Engineer: The target is an ABC transporter domain-containing protein from Campylobacter.

Target sequence: MAINFKNISKSYGDHLVLDNINTSFKEGQTTVIVGSSGCGKSTLLRCINLLEIPQSGTLEVDDRSVNFKEKLSSKELLEIRKKTGMVFQSFNLFPHLTALQNVTEAPIYVQKKDKNEAIKEAKELLAKVGLSHKEDTYPNRLSGGQAQRVAIARALAVNPYFLLLDEPTSALDPELEAEVLKVILSLAKEKKSMIIVTHNMNFARKIADRILFLDKSVIAFDGLVDEFFKSQNERIKSFISAMDI

Starting minibinder: SNEEKKLKKELEDAMSDLYYDKFFLNFYKITAEKRKDKETVKEIKKIQKEIEKLDERVDNGDKDYKKLIKEANELIEKIADVMLKFQRKVAQ

The two are predicted to dock like this:
Amino acid sequence: MAINFKNISKSYGDHLVLDNINTSFKEGQTTVIVGSSGCGKSTLLRCINLLEIPQSGTLEVDDRSVNFKEKLSSKELLEIRKKTGMVFQSFNLFPHLTALQNVTEAPIYVQKKDKNEAIKEAKELLAKVGLSHKEDTYPNRLSGGQAQRVAIARALAVNPYFLLLDEPTSALDPELEAEVLKVILSLAKEKKSMIIVTHNMNFARKIADRILFLDKSVIAFDGLVDEFFKSQNERIKSFISAMDI
Amino acid sequence: SNEEKKLKKELEDAMSDLYYDKFFLNFYKITAEKRKDKETVKEIKKIQKEIEKLDERVDNGDKDYKKLIKEANELIEKIADVMLKFQRKVAQ
């Protein structure tokens, strides 16, 4: 099954960020979205979990569909939001909850899972990201790399249709970045469905099955990772050259 | 009763929707802090305190479902308003 953008447009005032975007994201595939700062890559990702609401077009996520020109009910939005797990650049952990509580919150209160089962699964996810010893730790006592690994565990805990990662390492020192990248690479090996926004071209090259290049509010390239990095297109060559510096 | 079961389900749905609003509100607070928008941060923190009080009453088994649903829906509307206003600020 897929996530489909059908004629999706998003503006902030007079600034058009997404201009009639048409694309699909396939299950079991890692798609990496690249582009210059301000090109709309994070906006595109945030439209999928409805953190940002487009002005027009249709979003399809699994068996759910929303037309943004129609009146949107809270229930319709909730059903789409349940399908994805989001990882933010700034972690976005609830500061008054422990690492374990951050991971169990949605399973218990949104999915209405048995509390004991949710706790057991959350502990397994924290172990998966190497944080068994941090279950009772609050976010202000976690390193940035640890906080982001908790955020990944939280996103996985809802059994998402797609994992959405918005610049997951850009706020981290290189040594902490490596720990987070290892977790993300292991998820790709498990064939987790992922959509990643990053400016780290070395990481994109290692992890992507597909590159989606946004330029000036439109999709300028959509294809295999090797084709993107070997492209003779002058704009793509210029972008890659600028990012390597 | 059937009415009580219906109200309890309605409360559960509202609190589920409020989870995502809490999640997004925290993201907007972090963004506002980075932009040094102290007014937006203060407004969001006030709303976050109201949500915490509501969560506590629900967790403690408060059975005034109609009042709880009303308060949850009011918070959902407040959050939508704050997020929309902040999005317009960012666009300028």

Analyst: All structures and binding effects here are computed estimates, which would need confirming by experiment.

Engineer: The first mutant changes lysine 22 to leucine and phenylalanine 24 to glutamine in the binder's first helix. Does it bind less or more avidly than the starting template?

Analyst: Far less avidly, by prediction, so the template stays. No reliable bound arrangement emerges. Lys22 had a salt bridge to target Glu105 and touched Phe94, while Phe24 lay against target Asn49, Leu50, Leu51 and Arg81. Polar glutamine may suit those leucines poorly, but either substitution could be responsible.

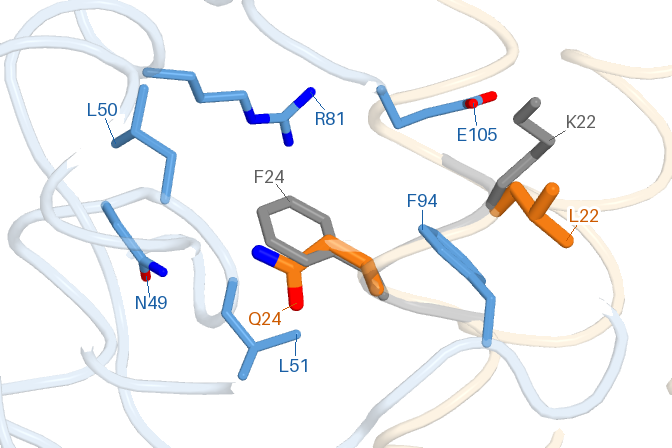
Phenylalanine 24 to glutamine and lysine 22 to leucine, overlaid on the template's pose near target Leu51, Arg81 and Glu105, with old side chains gray, new ones orange and target residues blue. In every panel, a dashed line is a polar contact in that particular model; a bond that most other predictions lack is treated as absent in the text.

Engineer: Say whether tyrosine 19 to arginine with tyrosine 20 to leucine, in the same helix, raises binding.

Analyst: It does in the prediction, and both are kept. Arg19 rests on target Tyr109 instead of Phe94, Glu105, Ala106 and Val110. Leu20 still meets target Leu78, Lys82 and Val110, a largely greasy surface suited to leucine. Binder Asp17 also gains a salt bridge to target Lys82.

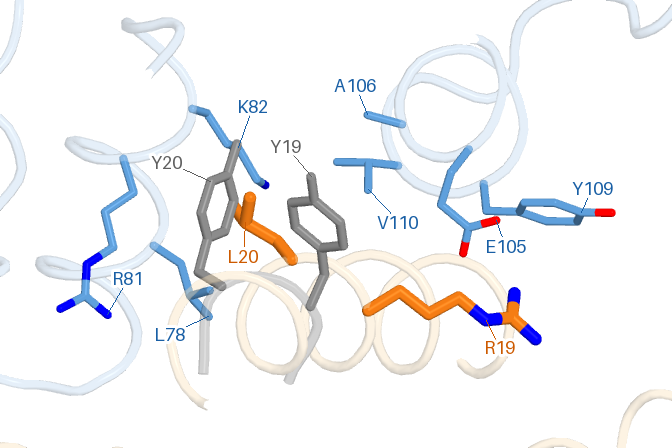
Tyrosine 19 to arginine and tyrosine 20 to leucine, with target Leu78, Tyr109 and Val110.

Engineer: Does lysine 22 to leucine, with isoleucine 76 to methionine in the third helix, improve binding, or is it a liability?

Analyst: Neither; it is predicted to be neutral, and the template stands. Leu22 only grazes target Phe94, and residue 76 stays marginal to target Ser74 and Leu78. This points toward Gln24 as the earlier problem, although the template has since changed.

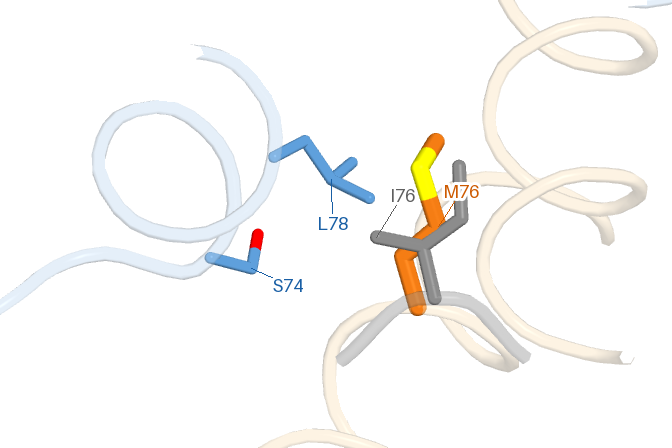
Isoleucine 76 to methionine, with target Ser74 and Leu78.

Engineer: After serine 16 to alanine and phenylalanine 27 to tyrosine in the first helix, does binding go down?

Analyst: No, predicted binding goes up, and both carry forward. Ala16 gives up a hydrogen bond to the backbone of target Val110 but still nestles against it. Tyr27 retains target Leu51 and Phe88 and loses Arg46. The contacts don't explain the gain, though alanine generally favors a helix.

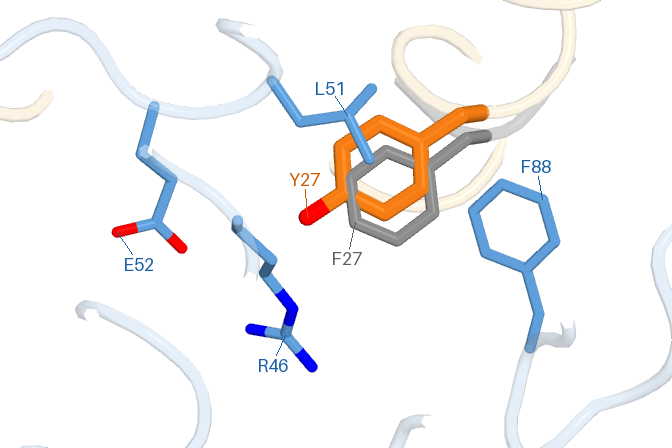
Phenylalanine 27 to tyrosine, with target Arg46, Leu51 and Phe88.

Engineer: Claim: phenylalanine 23 to tyrosine with isoleucine 30 to methionine, also in that helix, binds about like the template. True or false?

Analyst: False; it is predicted to bind worse and is dropped. Tyr23 keeps target Phe88, Phe94 and Arg154 and adds a hydrogen bond to the Met86 backbone, while Met30 makes fuller contact with target Asn92. Burying a hydroxyl may cost more than that bond repays.

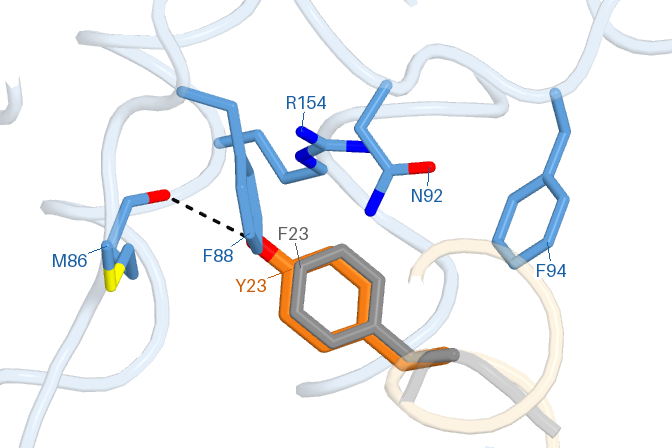
Phenylalanine 23 to tyrosine, with target Met86, Phe88, Phe94 and Arg154.

Engineer: Is a mutant with arginine 19 to tyrosine, plus glutamate 77 to arginine in the third helix, less or more avid?

Analyst: Less avid, as modelled, so neither is kept. In this template Arg19 forms a salt bridge with target Glu105; tyrosine retains only the Tyr109 contact. Arg77 loses glutamate's hydrogen bond to target Ser74. Either loss could matter.

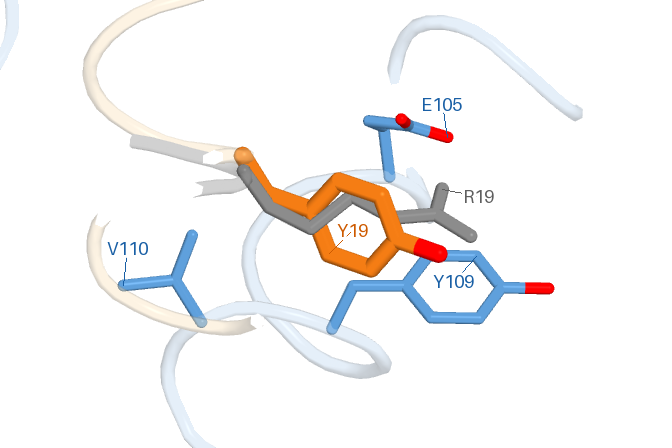
Arginine 19 to tyrosine, with target Glu105 and Tyr109.

Engineer: Say whether asparagine 26 to arginine in the first helix, with glutamine 87 to glutamate in the third, raises binding.

Analyst: It does, by prediction, and this becomes the template. Arg26 preserves the hydrogen bond to target Asn92 and stretches over Phe94 and Pro95. Glu87 gains a salt bridge to target Lys10, despite the like charge of nearby Glu52. Both plausibly contribute.

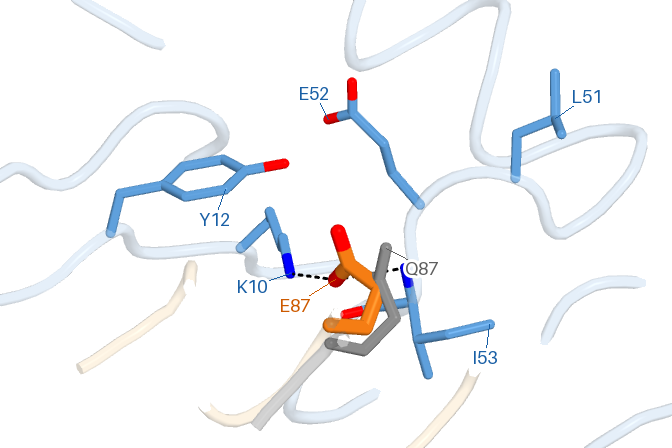
Glutamine 87 to glutamate, with target Lys10, Glu52 and Ile53.

Engineer: Are aspartate 17 to arginine and arginine 26 to aspartate, in the first helix, an improvement or a liability?

Analyst: A severe predicted liability, with no dependable docking, so both are discarded. Arg17 would put a positive charge where aspartate paired with target Lys82, and Asp26 is probably too short to cover target Phe94 and Pro95.

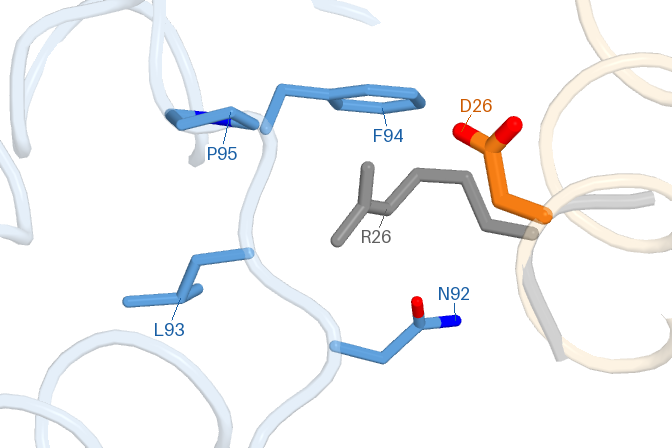
Arginine 26 to aspartate, overlaid on the template's pose near target Asn92, Phe94 and Pro95.

Engineer: Does binding fall after lysine 34 to isoleucine in the first helix and methionine 83 to isoleucine in the third?

Analyst: Yes, computed binding falls, and the template is unchanged. Ile34 loses lysine's faint contact with target Ser90, and Ile83, like methionine, only brushes target Arg81. Binder Leu84 also slips off target Ile53, but these small shifts leave the cause unclear.

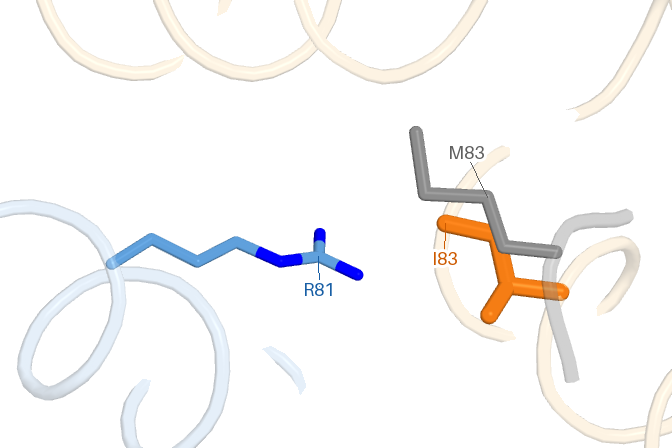
Methionine 83 to isoleucine, with target Arg81.

Engineer: Claim: phenylalanine 24 to tyrosine with methionine 83 to glutamate leaves binding about equal. True or false?

Analyst: False; predicted binding is better, and both are adopted. Tyr24 holds on to target Leu51 and Arg81 and adds Phe88. Glu83 turns a glancing contact with target Arg81 into a salt bridge. An acid seems apt there, though the credit can't be divided.

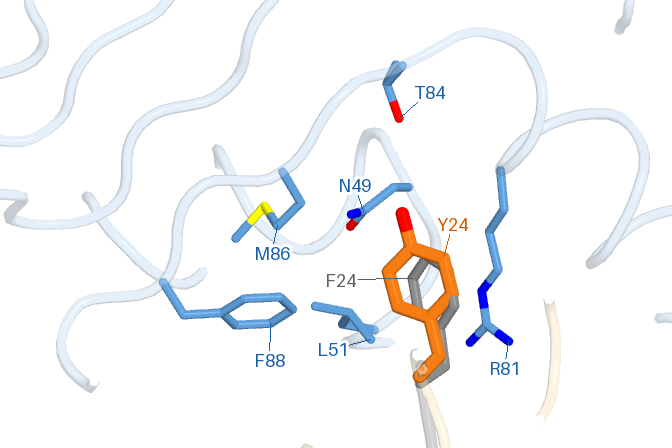
Phenylalanine 24 to tyrosine, with target Leu51, Arg81 and Phe88.

Engineer: Take tyrosine 28 to phenylalanine in the first helix, with alanine 80 to methionine and glutamate 87 to methionine in the third. Less or more avid?

Analyst: More avid in the prediction, giving a new template. Phe28 sheds its hydrogen bonds to the target but stays on Leu51. Met80 spreads across target Leu72, Ser73, Ser74 and Leu77, where alanine reached only Ser74. Met87 still lies on target Glu52 and Ile53, losing the Lys10 salt bridge but also the like-charge pairing. Added nonpolar contact may outweigh the lost polar bonds.

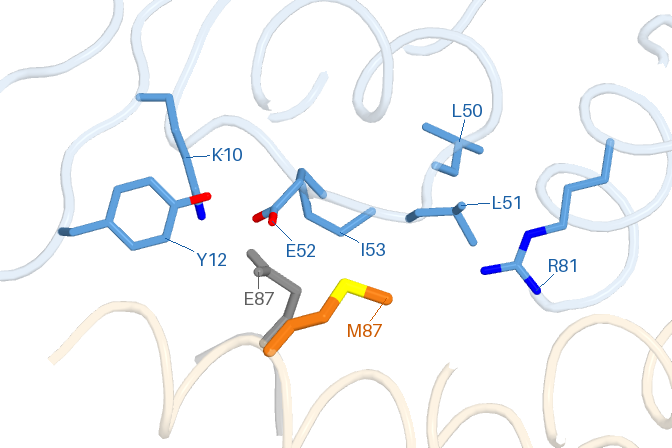
Glutamate 87 to methionine, with target Lys10, Glu52 and Ile53.

Engineer: Say whether phenylalanine 28 to asparagine with methionine 80 to glutamine raises binding.

Analyst: It doesn't; it sharply lowers predicted binding, and both are rejected. Asn28 lets go of target Leu51. Gln80 hydrogen-bonds to target Ser74 but leaves Leu72 and Ser73, and binder Glu77 loses its own bond to Ser74. Both sites appear to prefer nonpolar bulk.

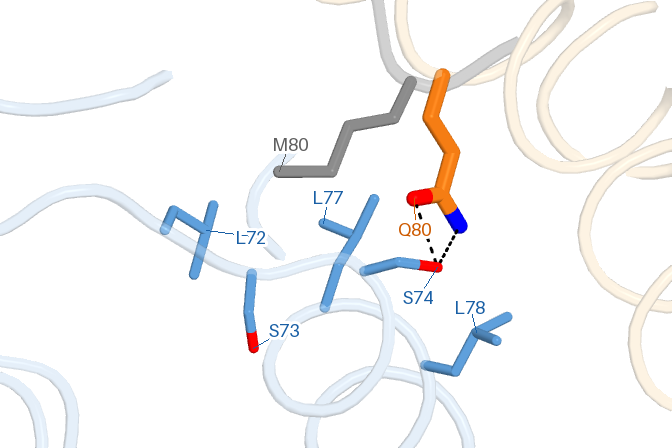
Methionine 80 to glutamine, with target Leu72, Ser74 and Leu77.

Engineer: Does isoleucine 76 to tryptophan with methionine 80 to glutamate improve binding, or is it a liability?

Analyst: It is a large predicted liability, so the template holds. Trp76 reaches target Lys75 and Leu78, more fully than isoleucine did, but Glu80 retains only Ser74. A charge probably cannot replace methionine against the target's leucines, though tryptophan may share the blame.

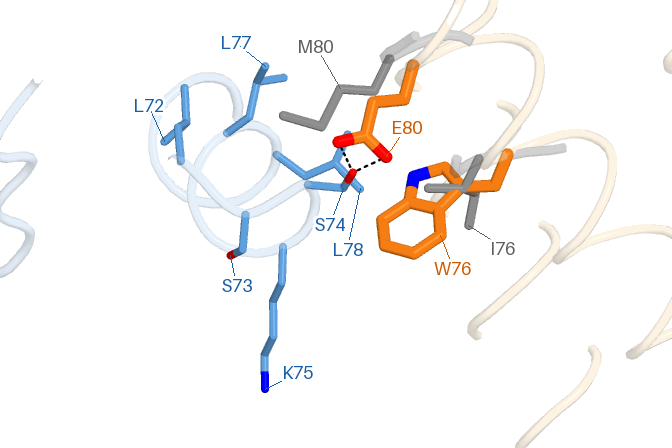
Methionine 80 to glutamate and isoleucine 76 to tryptophan, with target Leu72, Ser74, Lys75 and Leu78.

Engineer: After leucine 20 to lysine and lysine 22 to arginine, does binding go down?

Analyst: Yes, modelled binding drops, and neither is retained. Arg22 gains a salt bridge to target Glu105. Lys20 touches the same target residues as leucine, but brings a positive charge beside Arg81 and Lys82, which likely repel it.

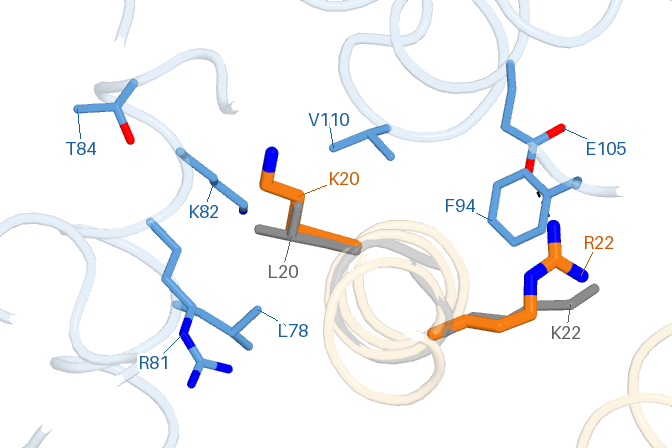
Leucine 20 to lysine and lysine 22 to arginine, with target Arg81, Lys82 and Glu105.

Engineer: Claim: glutamate 12 to lysine in the first helix, with glutamate 77 to aspartate, binds about like the template. True or false?

Analyst: True, predicted binding is about equal, so the template remains. Lys12 forfeits only a fringe contact with target Lys112, and Asp77 preserves the hydrogen bond to target Ser74. Either acid seems adequate there.

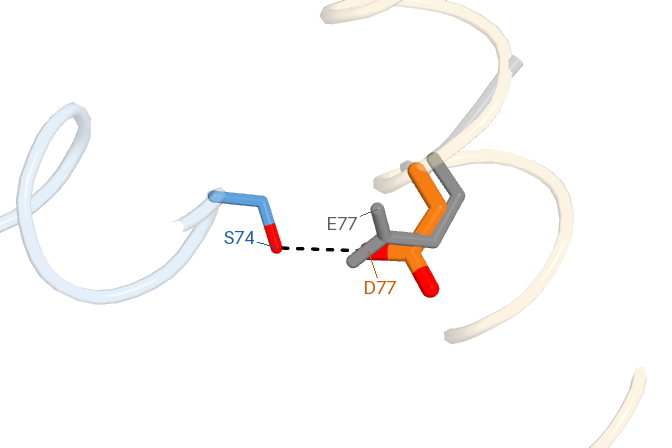
Glutamate 77 to aspartate, with target Ser74.

Engineer: Is aspartate 21 to asparagine in the first helix, with methionine 80 to glutamine, less or more avid?

Analyst: Less avid, by prediction, and it is set aside. Residue 21 hardly reaches target Leu78 in either form. Gln80 hydrogen-bonds to target Ser74 but abandons Leu72, Ser73 and Leu77, and binder Glu77 again loses its bond. The decline is milder than with Asn28, suggesting that Phe28 matters too.

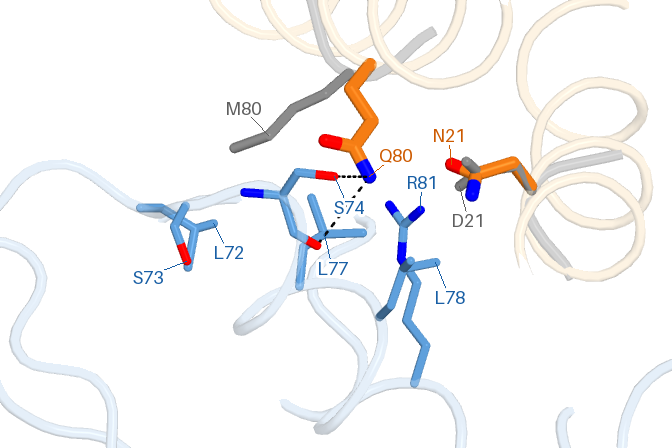
Methionine 80 to glutamine and aspartate 21 to asparagine, with target Leu72, Ser74, Leu77 and Leu78.

Engineer: Say whether leucine 20 to tyrosine with tyrosine 24 to histidine raises binding.

Analyst: It doesn't; predicted binding falls steeply, and both are dropped. Tyr20 keeps leucine's contacts and adds a hydrogen bond to the backbone of target Arg81. His24 loses target Leu51 and Phe88, and binder Arg19 loses its salt bridge. The smaller, more polar ring at 24 is the likelier cause.

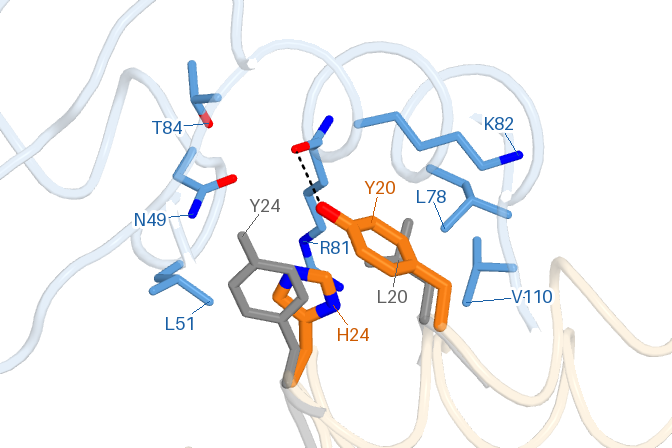
Leucine 20 to tyrosine and tyrosine 24 to histidine, with target Leu51, Leu78 and Arg81.

Engineer: Which design is best overall?

Analyst: The template that introduced Phe28, Met80 and Met87. It is predicted to bind far better than the start, with a confidently modelled interface.

Final sequence: SNEEKKLKKELEDAMADLRLDKFYLRYFKITAEKRKDKETVKEIKKIQKEIEKLDERVDNGDKDYKKLIKEANELIEKIMDVELKFMRKVAQ

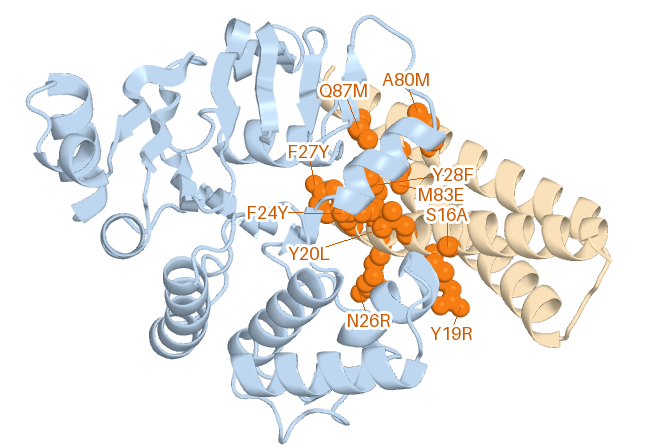
The final complex, with the target pale blue, the binder pale orange and side chains that differ from the start as orange spheres.

Engineer: What does this target want from a binder?

Analyst: The predictions favor a first helix with aromatic Phe23, Tyr24, Tyr27 and Phe28 covering target Leu51, Phe88 and Phe94, nonpolar Ala16 and Leu20 against target Val110, and a long Arg26 over target Asn92 and Pro95. In the third helix they favor Met80 on target Leu72 and Leu77, Met87 on target Ile53, and an acid at 77 for target Ser74. Complementary charges surround these: binder Asp13, Asp17, Arg19 and Glu83 pair with target Lys112, Lys82, Glu105 and Arg81, respectively.

Since substitutions came in groups, individual roles are inferred. Still, the predictions argue against positive charge at 17 or 20, tyrosine at 23, a short acid at 26, and smaller polar side chains at 24 or 28. At 80, a new hydrogen bond does not appear to repay lost nonpolar contact.